Substitutions in a minibinder against an ABC transporter ATPase

Target, an ABC transporter ATPase or one domain of it: MYIPFENLPLESKIWIYQSNRKFTDEEFTEIQIAAEAFIQNWSAHGASLEASYLLKYNRFIIFAVNPEVQPATGCSIDKSVQFIQELEQKYKVDLLDKMNVTFKNGEFVAHKTLIEFKKMAKDKAVTGSTIVFNNLVNSIEEFNESWEVAAEDSWHSRFF

Starting binder, 64 residues: QEYTEEERREIISEKLEGILEKMKKTKDEEEIERLMEAFQKIMRNFPNPDPKTRKLIEEFLALV

Computed backbone of the complex, before any changes:
């Protein structure tokens, strides 16, 4: 069951997927339609999940679930992964790789492999004050406070 | 067959612990590449880490 993201409680569980390329506006419109249809029909034990999604920067797909209404199961989570894998096949992108870093480079959002980002940190091309996207945040509260954050305030601090 | 989120997390956590332990001990570039591939294969199925699993993921990413 779809709920507007702002109406979910702060303890809601969150999943963040980032693409290895920027989607076009048309692709993101298509993804919005598909994501909302998936969320409307997403269930566990035959009961609808109270859930939402966000699309950000033409790169991020974010799901959230209120665990107090109906917690997700392992099989519910597997269905969400399958949905993301279908998007990967359709748009020929990677949405499930965690060995990369997305960060702000001036006004642009840049995407590098983890190895490339580590080298940029060594070369001082990025710093602890560089704004990164911490995709390991796991609640709406943490997403609001710490998703888009200085590298020194996330796990990326280990590169500096 | 239906299984719980906790069972899913436990399976993933055990695999990640093994990969992380090997990553800490090896200097062999071919083994490092295999461990990175194994890590990525696990992560493709793991969208929402619990605090313990998140810590393992963060430790692995810092070693790469």
């Amino acid at each position: 069951m779809y709920i507007p993201f702002e109406n979910l409680p702060l303890e809601s569980k969150i999943w963040i997927y980032q693409s290895n390329r920027k989607f076009t506006d048309e692709e993101f419109t298509e993804i919005q339609i598909a994501a909302e249809a998936f969320i409307q029909n997403w269930s566990a034990h035959g009961a609808s999940l109270e859930a939402s999604y966000l699309l950000k920067y033409n790169r991020f797909i974010i799901f959230a679930v209120n665990p107090e209404v109906q917690p997700a199961t392992g099989c519910s989570i597997d269905k969400s992964v399958q949905f993301i894998q279908e998007l990967e096949q359709k748009y020929k992108v990677d949405l499930l790789d965690k060995m990369n870093v997305t960060f702000k480079n001036g006004e642009f959002v840049a995407h590098k492999t983890l190895i490339e980002f580590k080298k940029m940190a060594k070369d001082k091309a990025v710093t602890g004050s560089t704004i990164v996207f911490n995709n390991l945040v796991n609640s709406i509260e943490e997403f609001n406070e710490s998703w888009e954050v200085a590298a020194e305030d996330s796990w990326h601090s280990r590169f500096f | 067959q239906e299984y719980t989120e906790e069972e899913r997390r436990e399976i993933i956590s055990e695999k990640l612990e093994g990969i992380l332990e090997k990553m800490k001990k090896t200097k062999d570039e071919e083994e490092i590449e295999r461990l990175m591939e194994a890590f990525q294969k696990i992560m493709r199925n793991f969208p929402n880490p619990d605090p313990k699993t998140r810590k393992l993921i963060e430790e692995f990413l810092a070693l790469v």

The binder has three helices. Its N-terminus and helix 1 lie near target Gly74, Ile77 and Asp78, while helix 2 runs along target Leu96 to Met99. The following loop faces target Trp15, and helix 3 covers a hydrophobic patch formed by target Met99, Leu114, Leu136 and Trp155.

All structures and binding effects described here are computed; none are measured. Substituted residues always belong to the binder, and the residues they contact to the target. The starting design is the first running best.

Trial 1. Leu61→Phe alters a helix 3 residue that rests on target Met99, Leu114 and Trp155. Modelled in complex with the target, the variant seems about as strong a binder as the running best and is not kept. Phe61 touches the same residues, which suggests that the patch has room for a ring but gains little from bulk alone.

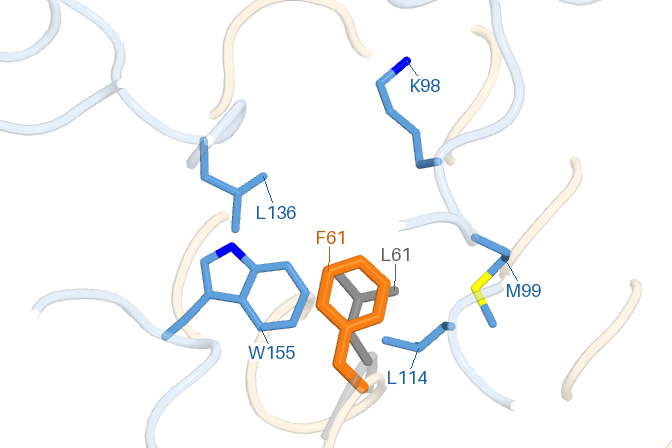
Leu61→Phe among target Met99, Leu114 and Trp155, with the old side chain gray, the new one orange and target residues blue. Only one of the repeated predictions is pictured each time, with dashes for its possible hydrogen bonds; the description keeps to bonds found in a majority of the models.

Trial 2. Asn45→Ser/Arg54→Lys changes a helix 2 residue that grazes target Val81 and Gln85, and a helix 3 arginine that pairs with Glu142, lies against Leu136 and hydrogen-bonds to its backbone. The variant is predicted to be the weaker binder and is discarded. Ser45 remains peripheral, while Lys54 keeps the salt bridge and packing but not the hydrogen bond. Positive charge alone may not replace arginine's longer, flat-ended side chain, although Ser45 could also contribute.

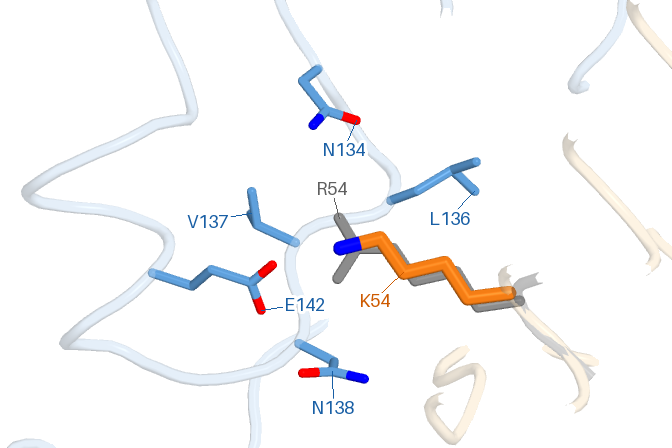
Arg54→Lys beside target Leu136, Asn138 and Glu142.

Trial 3. Phe60→Met/Leu61→Ile/Ala62→Trp alters the end of helix 3, where Phe60 brushes target Met99, Leu61 sits on the hydrophobic patch and Ala62 meets Arg158. Predicted binding resembles that of the running best, which stands. Met60 settles on Met99, Ile61 trades Leu114 for Arg158 and Phe159, and the backbones of Ile61 and Trp62 hydrogen-bond to Arg158. Packing lost elsewhere on target Met99 and Leu136 may offset these additions.

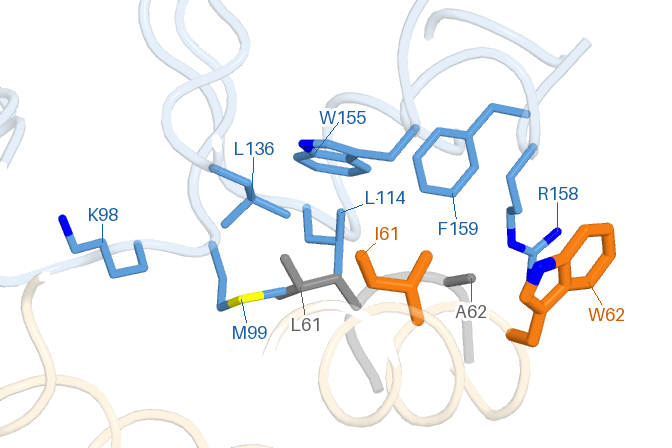
Leu61→Ile/Ala62→Trp near target Met99, Trp155, Arg158 and Phe159.

Trial 4. Gln40→Leu/Arg44→Pro falls in helix 2. Gln40 contacts target Asp97, Met99 and the Lys98 backbone, while Arg44 pairs with Glu88 and leans on Leu96. The predicted outcome is a loss of binding, and neither substitution is kept. The pose shifts, Leu40 retains only Met99, and Pro44 scarcely reaches Lys98. Lost polar contacts and proline's tendency to disrupt helices are both plausible causes.

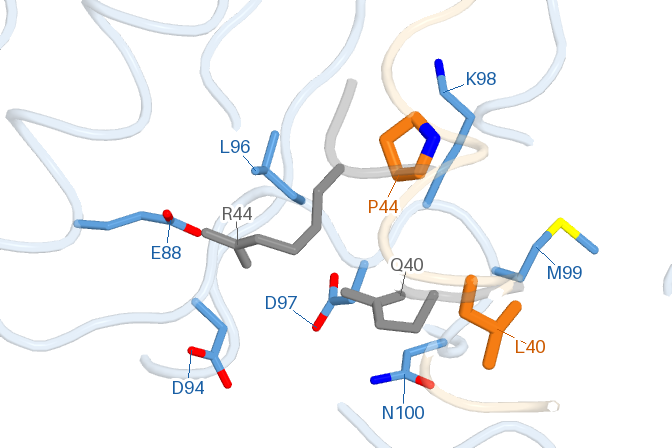
Gln40→Leu/Arg44→Pro opposite target Glu88, Leu96, Asp97, Lys98 and Met99.

Trial 5. Arg8→Leu/Met43→Gln/Val64→Asn replaces the helix 1 salt-bridge partner of target Asp78, a helix 2 contact with Lys98, and the C-terminal residue lying on Leu114 and Ile115. Much weaker binding is computed, and the variant is dropped. No reliable pose emerges, so new contacts cannot be assigned. Removing a charge pair while making two nonpolar contacts polar probably costs too much, but the individual effects are unresolved.

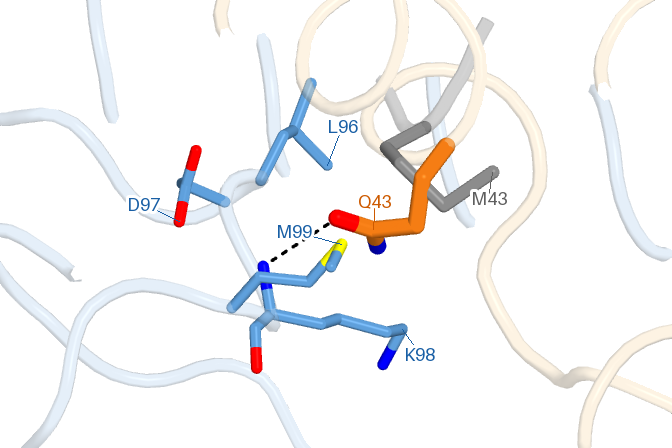
Met43→Gln with target Leu96, Asp97, Lys98 and Met99.

Trial 6. Arg44→Gln/Glu58→Lys neutralizes the partner of target Glu88 and reverses the charge of a helix 3 residue touching Leu136 and Trp155. Modelled with the target, the variant appears a far weaker binder and is set aside. Its placement on the target is uncertain. Loss of the Arg44 salt bridge would fit trial 4 as well, though Lys58 may share responsibility.

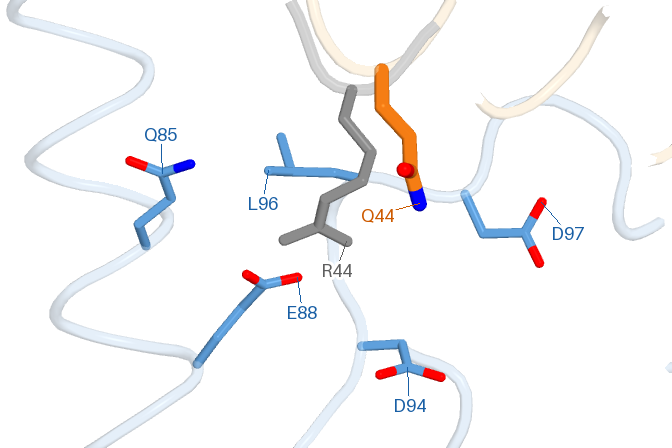
Arg44→Gln with target Glu88, Asp94 and Leu96.

Trial 7. Met36→Leu/Leu61→Trp changes residues in helices 2 and 3 that both touch target Met99. The variant is predicted to bind neither more nor less strongly, so the running best stays. Trp61 hydrogen-bonds to the Lys98 backbone and reaches Leu136 but leaves Met99, which Leu36 now only skims. The gains and losses may cancel.

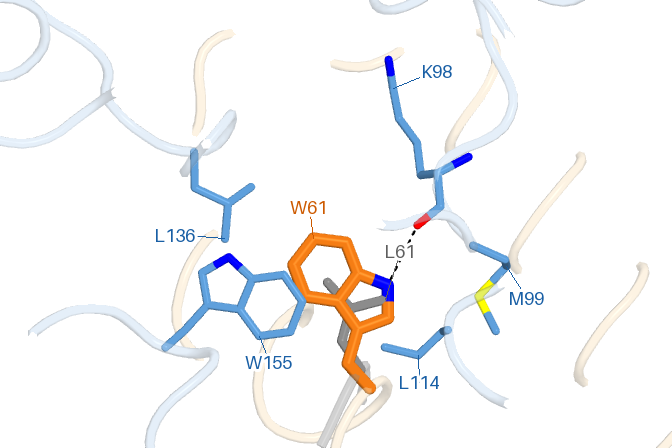
Leu61→Trp among target Lys98, Met99, Leu114, Leu136 and Trp155.

Trial 8. Glu2→Lys/Met36→Glu alters an N-terminal residue contacting target His45, Thr73 and Cys75, along with the helix 2 methionine on Met99. Expected binding is close to that of the running best, and the pair is not retained. Neither new residue holds a stable contact, which suggests that the original contacts contribute little in this design.

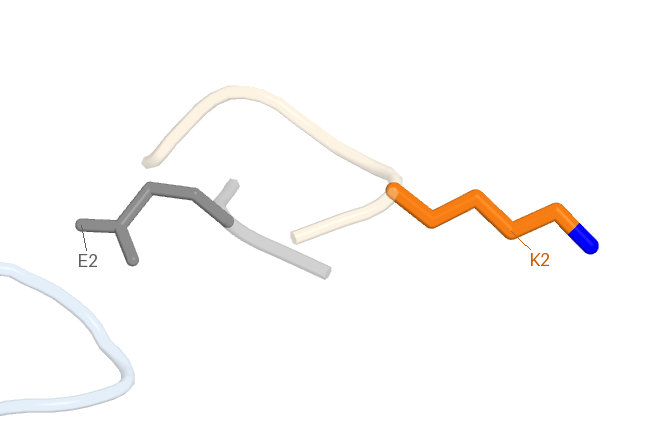
Glu2→Lys, with the old binder laid onto the new pose and no target residue close enough to draw.

Trial 9. Glu2→Arg/Tyr3→Leu/Pro49→Tyr changes three loop residues. Glu2 and Tyr3 touch target Cys75, Tyr3 also hydrogen-bonds to Gly74 and Asp78, and the Pro49 backbone bonds to Asn138. The predicted outcome is essentially no change in binding, and the running best remains. Arg2 and Leu3 disengage, while Tyr49 lies against Lys98 and hydrogen-bonds to it. Either the N-terminal contacts are dispensable or the new contacts compensate for them.

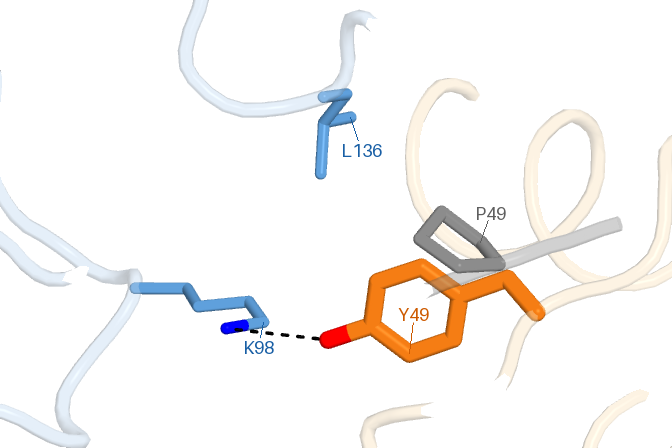
Pro49→Tyr near target Lys98 and Leu136.

Trial 10. Phe39→Trp enlarges a helix 2 ring that sits against target Met99. Computed binding is about unaltered, and the substitution is not kept. Trp39 makes only glancing contact, binder Met36 leaves Met99, and binder Met43 moves onto it from Lys98. The larger ring apparently redistributes packing without adding to it.

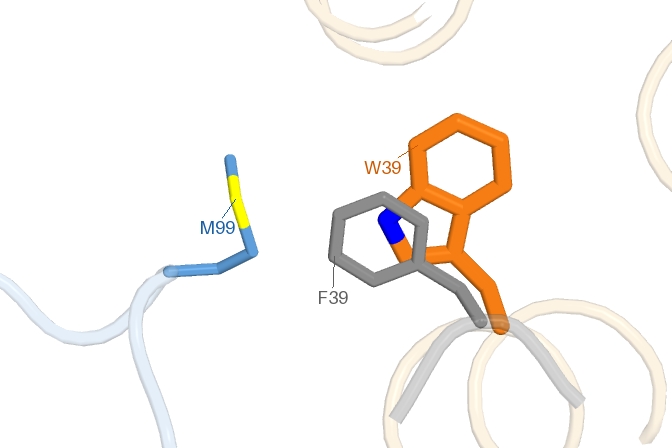
Phe39→Trp beside target Met99.

Trial 11. Gln40→Asn/Pro49→Leu shortens the helix 2 residue contacting target Asp97, Lys98 and Met99, and replaces the loop proline whose backbone bonds to Asn138. In the modelled complex the variant seems a stronger binder, and it becomes the running best. Leu49 keeps the backbone bond and adds packing against Leu136, whereas Asn40 touches its neighbours only lightly. The added nonpolar contact is a plausible cause, but neither substitution is tested alone. Binder Arg44 also gains a salt bridge to target Asp94, as it does in several variants that bring no improvement.

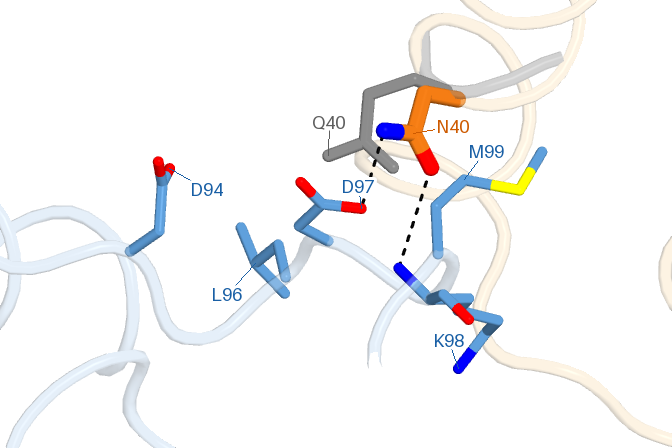
Gln40→Asn opposite target Asp97, Lys98 and Met99.

Trial 12. Met36→Tyr/Asn45→Arg changes helix 2 residues that respectively rest on target Met99 and graze Asp78 and Gln85. Built from the new running best, the variant is predicted to be the weaker binder and is discarded. Tyr36 touches Met99 and Leu114, and Arg45 hardly reaches Val81. Binder Leu61 loses Leu114 and binder Glu58 loses Leu136, so the pair may disturb the seating of helix 3.

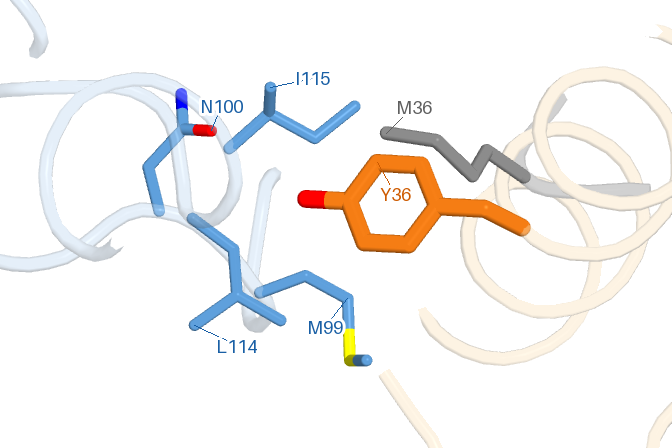
Met36→Tyr near target Met99, Leu114 and Ile115.

Trial 13. Arg8→Lys/Arg44→Glu/Leu61→Lys alters the partner of target Asp78, the partner of Glu88 and Asp94, and the leucine on the hydrophobic patch. Predicted binding trails far behind that of the running best, which stands. The variant has no dependable pose. Glu44 would face two acidic residues and Lys61 would bring a charge onto a nonpolar surface, so either could account for the result.

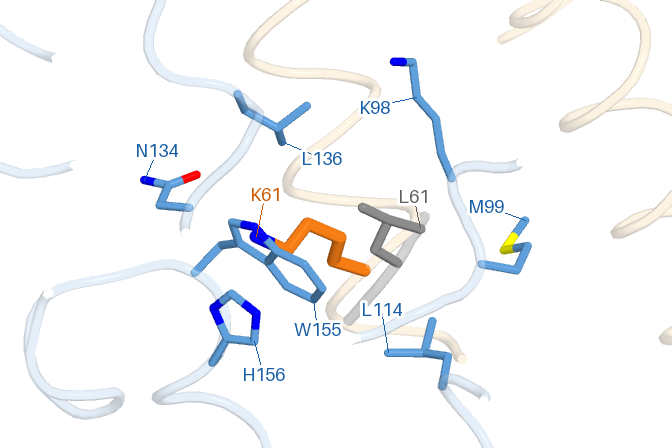
Leu61→Lys, with the variant laid onto the earlier design's pose, among target Met99, Leu114, Leu136 and Trp155.

Trial 14. Gln1→His/Met36→Tyr/Arg54→Lys replaces a terminal residue brushing target Cys75, the methionine on Met99, and the arginine engaging Leu136 and Glu142. The predicted outcome is a large loss of binding, and nothing is carried forward. His1 has no lasting contact and Tyr36 stays on Met99. Lys54 keeps only its Leu136 packing, and binder Leu49 loses its bond to Asn138. These lost polar contacts may explain the decline, though Tyr36 also appears in the weaker variant of trial 12.

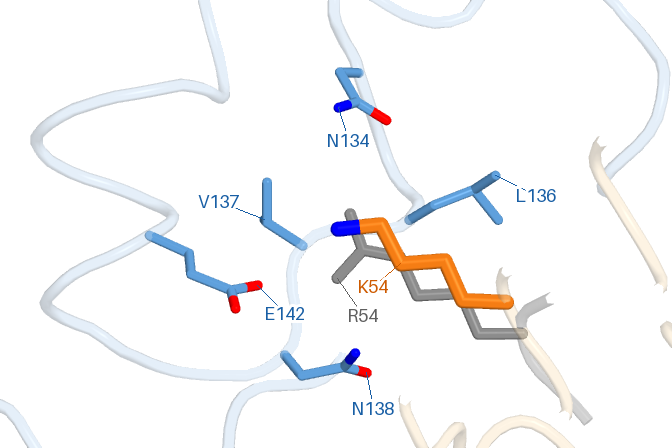
Arg54→Lys with target Leu136, Val137, Asn138 and Glu142.

Trial 15. Glu5→Asp/Phe39→Ala/Arg54→Lys shortens a helix 1 residue bonded to the target Gly74 backbone, removes the ring on Met99, and again replaces the partner of Leu136 and Glu142. Far weaker binding is computed, and the variant is dropped. Asp5 only skims Ala72 and Gly74, Ala39 falls out of contact, and Lys54 keeps its packing and salt bridge without the hydrogen bond. Several losses probably add up, and alanine may also leave a gap in the binder's own packing.

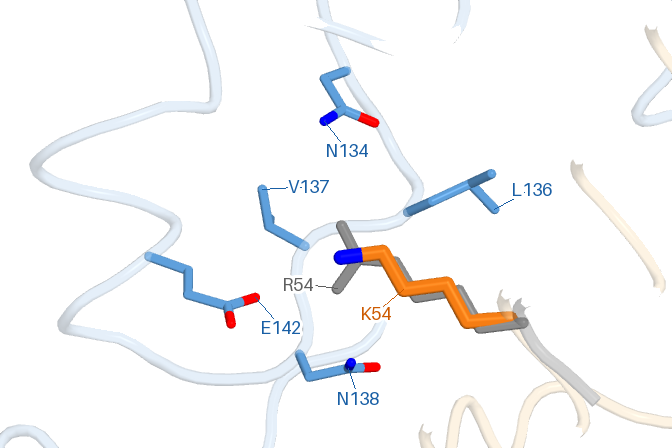
Arg54→Lys near target Asn134, Leu136 and Glu142.

Trial 16. Glu5→Leu puts a nonpolar side chain in place of the helix 1 glutamate bonded to the target Gly74 backbone. Modelled with the target, the variant appears a stronger binder and becomes the running best. Leu5 lies against Ile77, a surface likely to suit leucine better than a carboxylate. Indirect effects may also count: binder Asn48 and Arg54 gain hydrogen bonds to target Trp15 and Asn138 respectively, although binder Leu49 leaves Leu136.

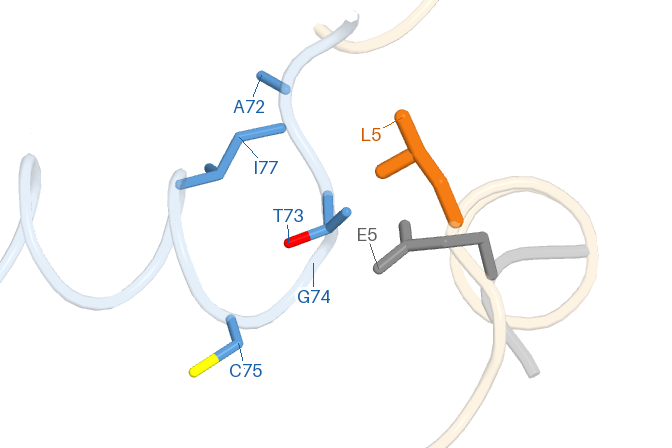
Glu5→Leu beside target Gly74 and Ile77.

Trial 17. Gly18→Val/Asn48→Asp/Leu61→Tyr changes a helix 1 residue with no stable target contact, a loop residue hydrogen-bonded to target Trp15 and Leu136, and the leucine on the hydrophobic patch. The variant is predicted to be the stronger binder, and all three substitutions are carried forward. Asp48 forms a salt bridge with Lys13, bonds to Trp15 and touches Ile77, which binder Leu5 leaves. Tyr61 retains the patch, adds Leu136, and hydrogen-bonds to the Lys98 backbone and, through its own backbone, to Arg158. Val18 stays off the interface. The new charge pair and the hydrogen-bonding ring are both plausible contributors, but their shares cannot be separated.

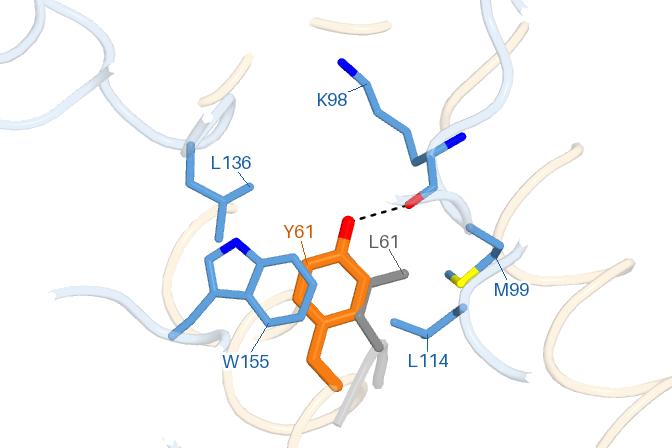
Leu61→Tyr among target Lys98, Met99, Leu114, Leu136 and Trp155.

Trial 18. Asp48→Glu/Arg54→Ser lengthens the partner of target Lys13 and shortens the residue that lies on Leu136 and pairs with Glu142. Expected binding falls below that of the running best, which is retained. Glu48 reproduces the aspartate's contacts. Ser54 hydrogen-bonds to Asn138 and the Leu136 backbone but gives up the packing and salt bridge, making it the likelier cause. Backbone bonds from binder Leu49, Tyr61 and Ala62 to target Asn138 or Arg158 also disappear.

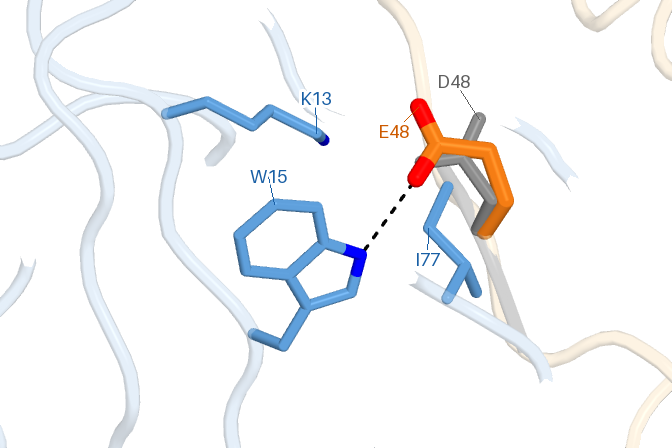
Asp48→Glu beside target Lys13, Trp15 and Ile77.

The best design overall comes from trial 17: QEYTLEERREIISEKLEVILEKMKKTKDEEEIERLMEAFNKIMRNFPDLDPKTRKLIEEFYALV

It carries Glu5→Leu/Gly18→Val/Gln40→Asn/Asn48→Asp/Pro49→Leu/Leu61→Tyr. Its interface is modelled with confidence, and its predicted binding is far better than that of the starting design.

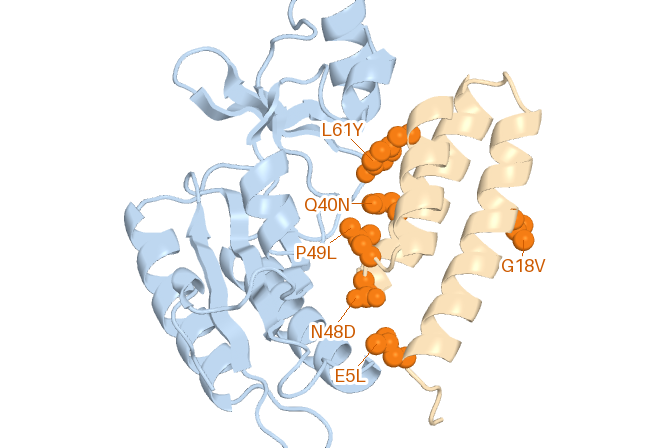
The final complex, with the target pale blue, the binder pale orange and side chains that differ from the start as orange spheres.

The predictions favor a binder that covers target Met99, Leu114, Leu136 and Trp155 with nonpolar side chains and matches the surrounding charges. Binder position 61 suits a large hydrophobic or aromatic residue, tyrosine in the best design, supported by Met36, Phe39, Leu49, Ile57, Phe60 and Val64. The salt bridges join binder Arg8 to target Asp78, Arg44 to Glu88 and Asp94, Asp48 to Lys13, and Arg54 to Glu142. Leucine is favored over glutamate at binder position 5, the only gain traced to a single substitution, while positions 2 and 3 appear tolerant.

The predictions disfavor replacing binder Arg44 or Arg54, even with lysine at 54: every such variant fares worse, although each carries other substitutions too. With the same caveat, they argue against a charge at binder position 61, tyrosine at 36, alanine at 39 and replacement of Arg8. Extra bulk alone at position 39 or 61 brings no predicted benefit.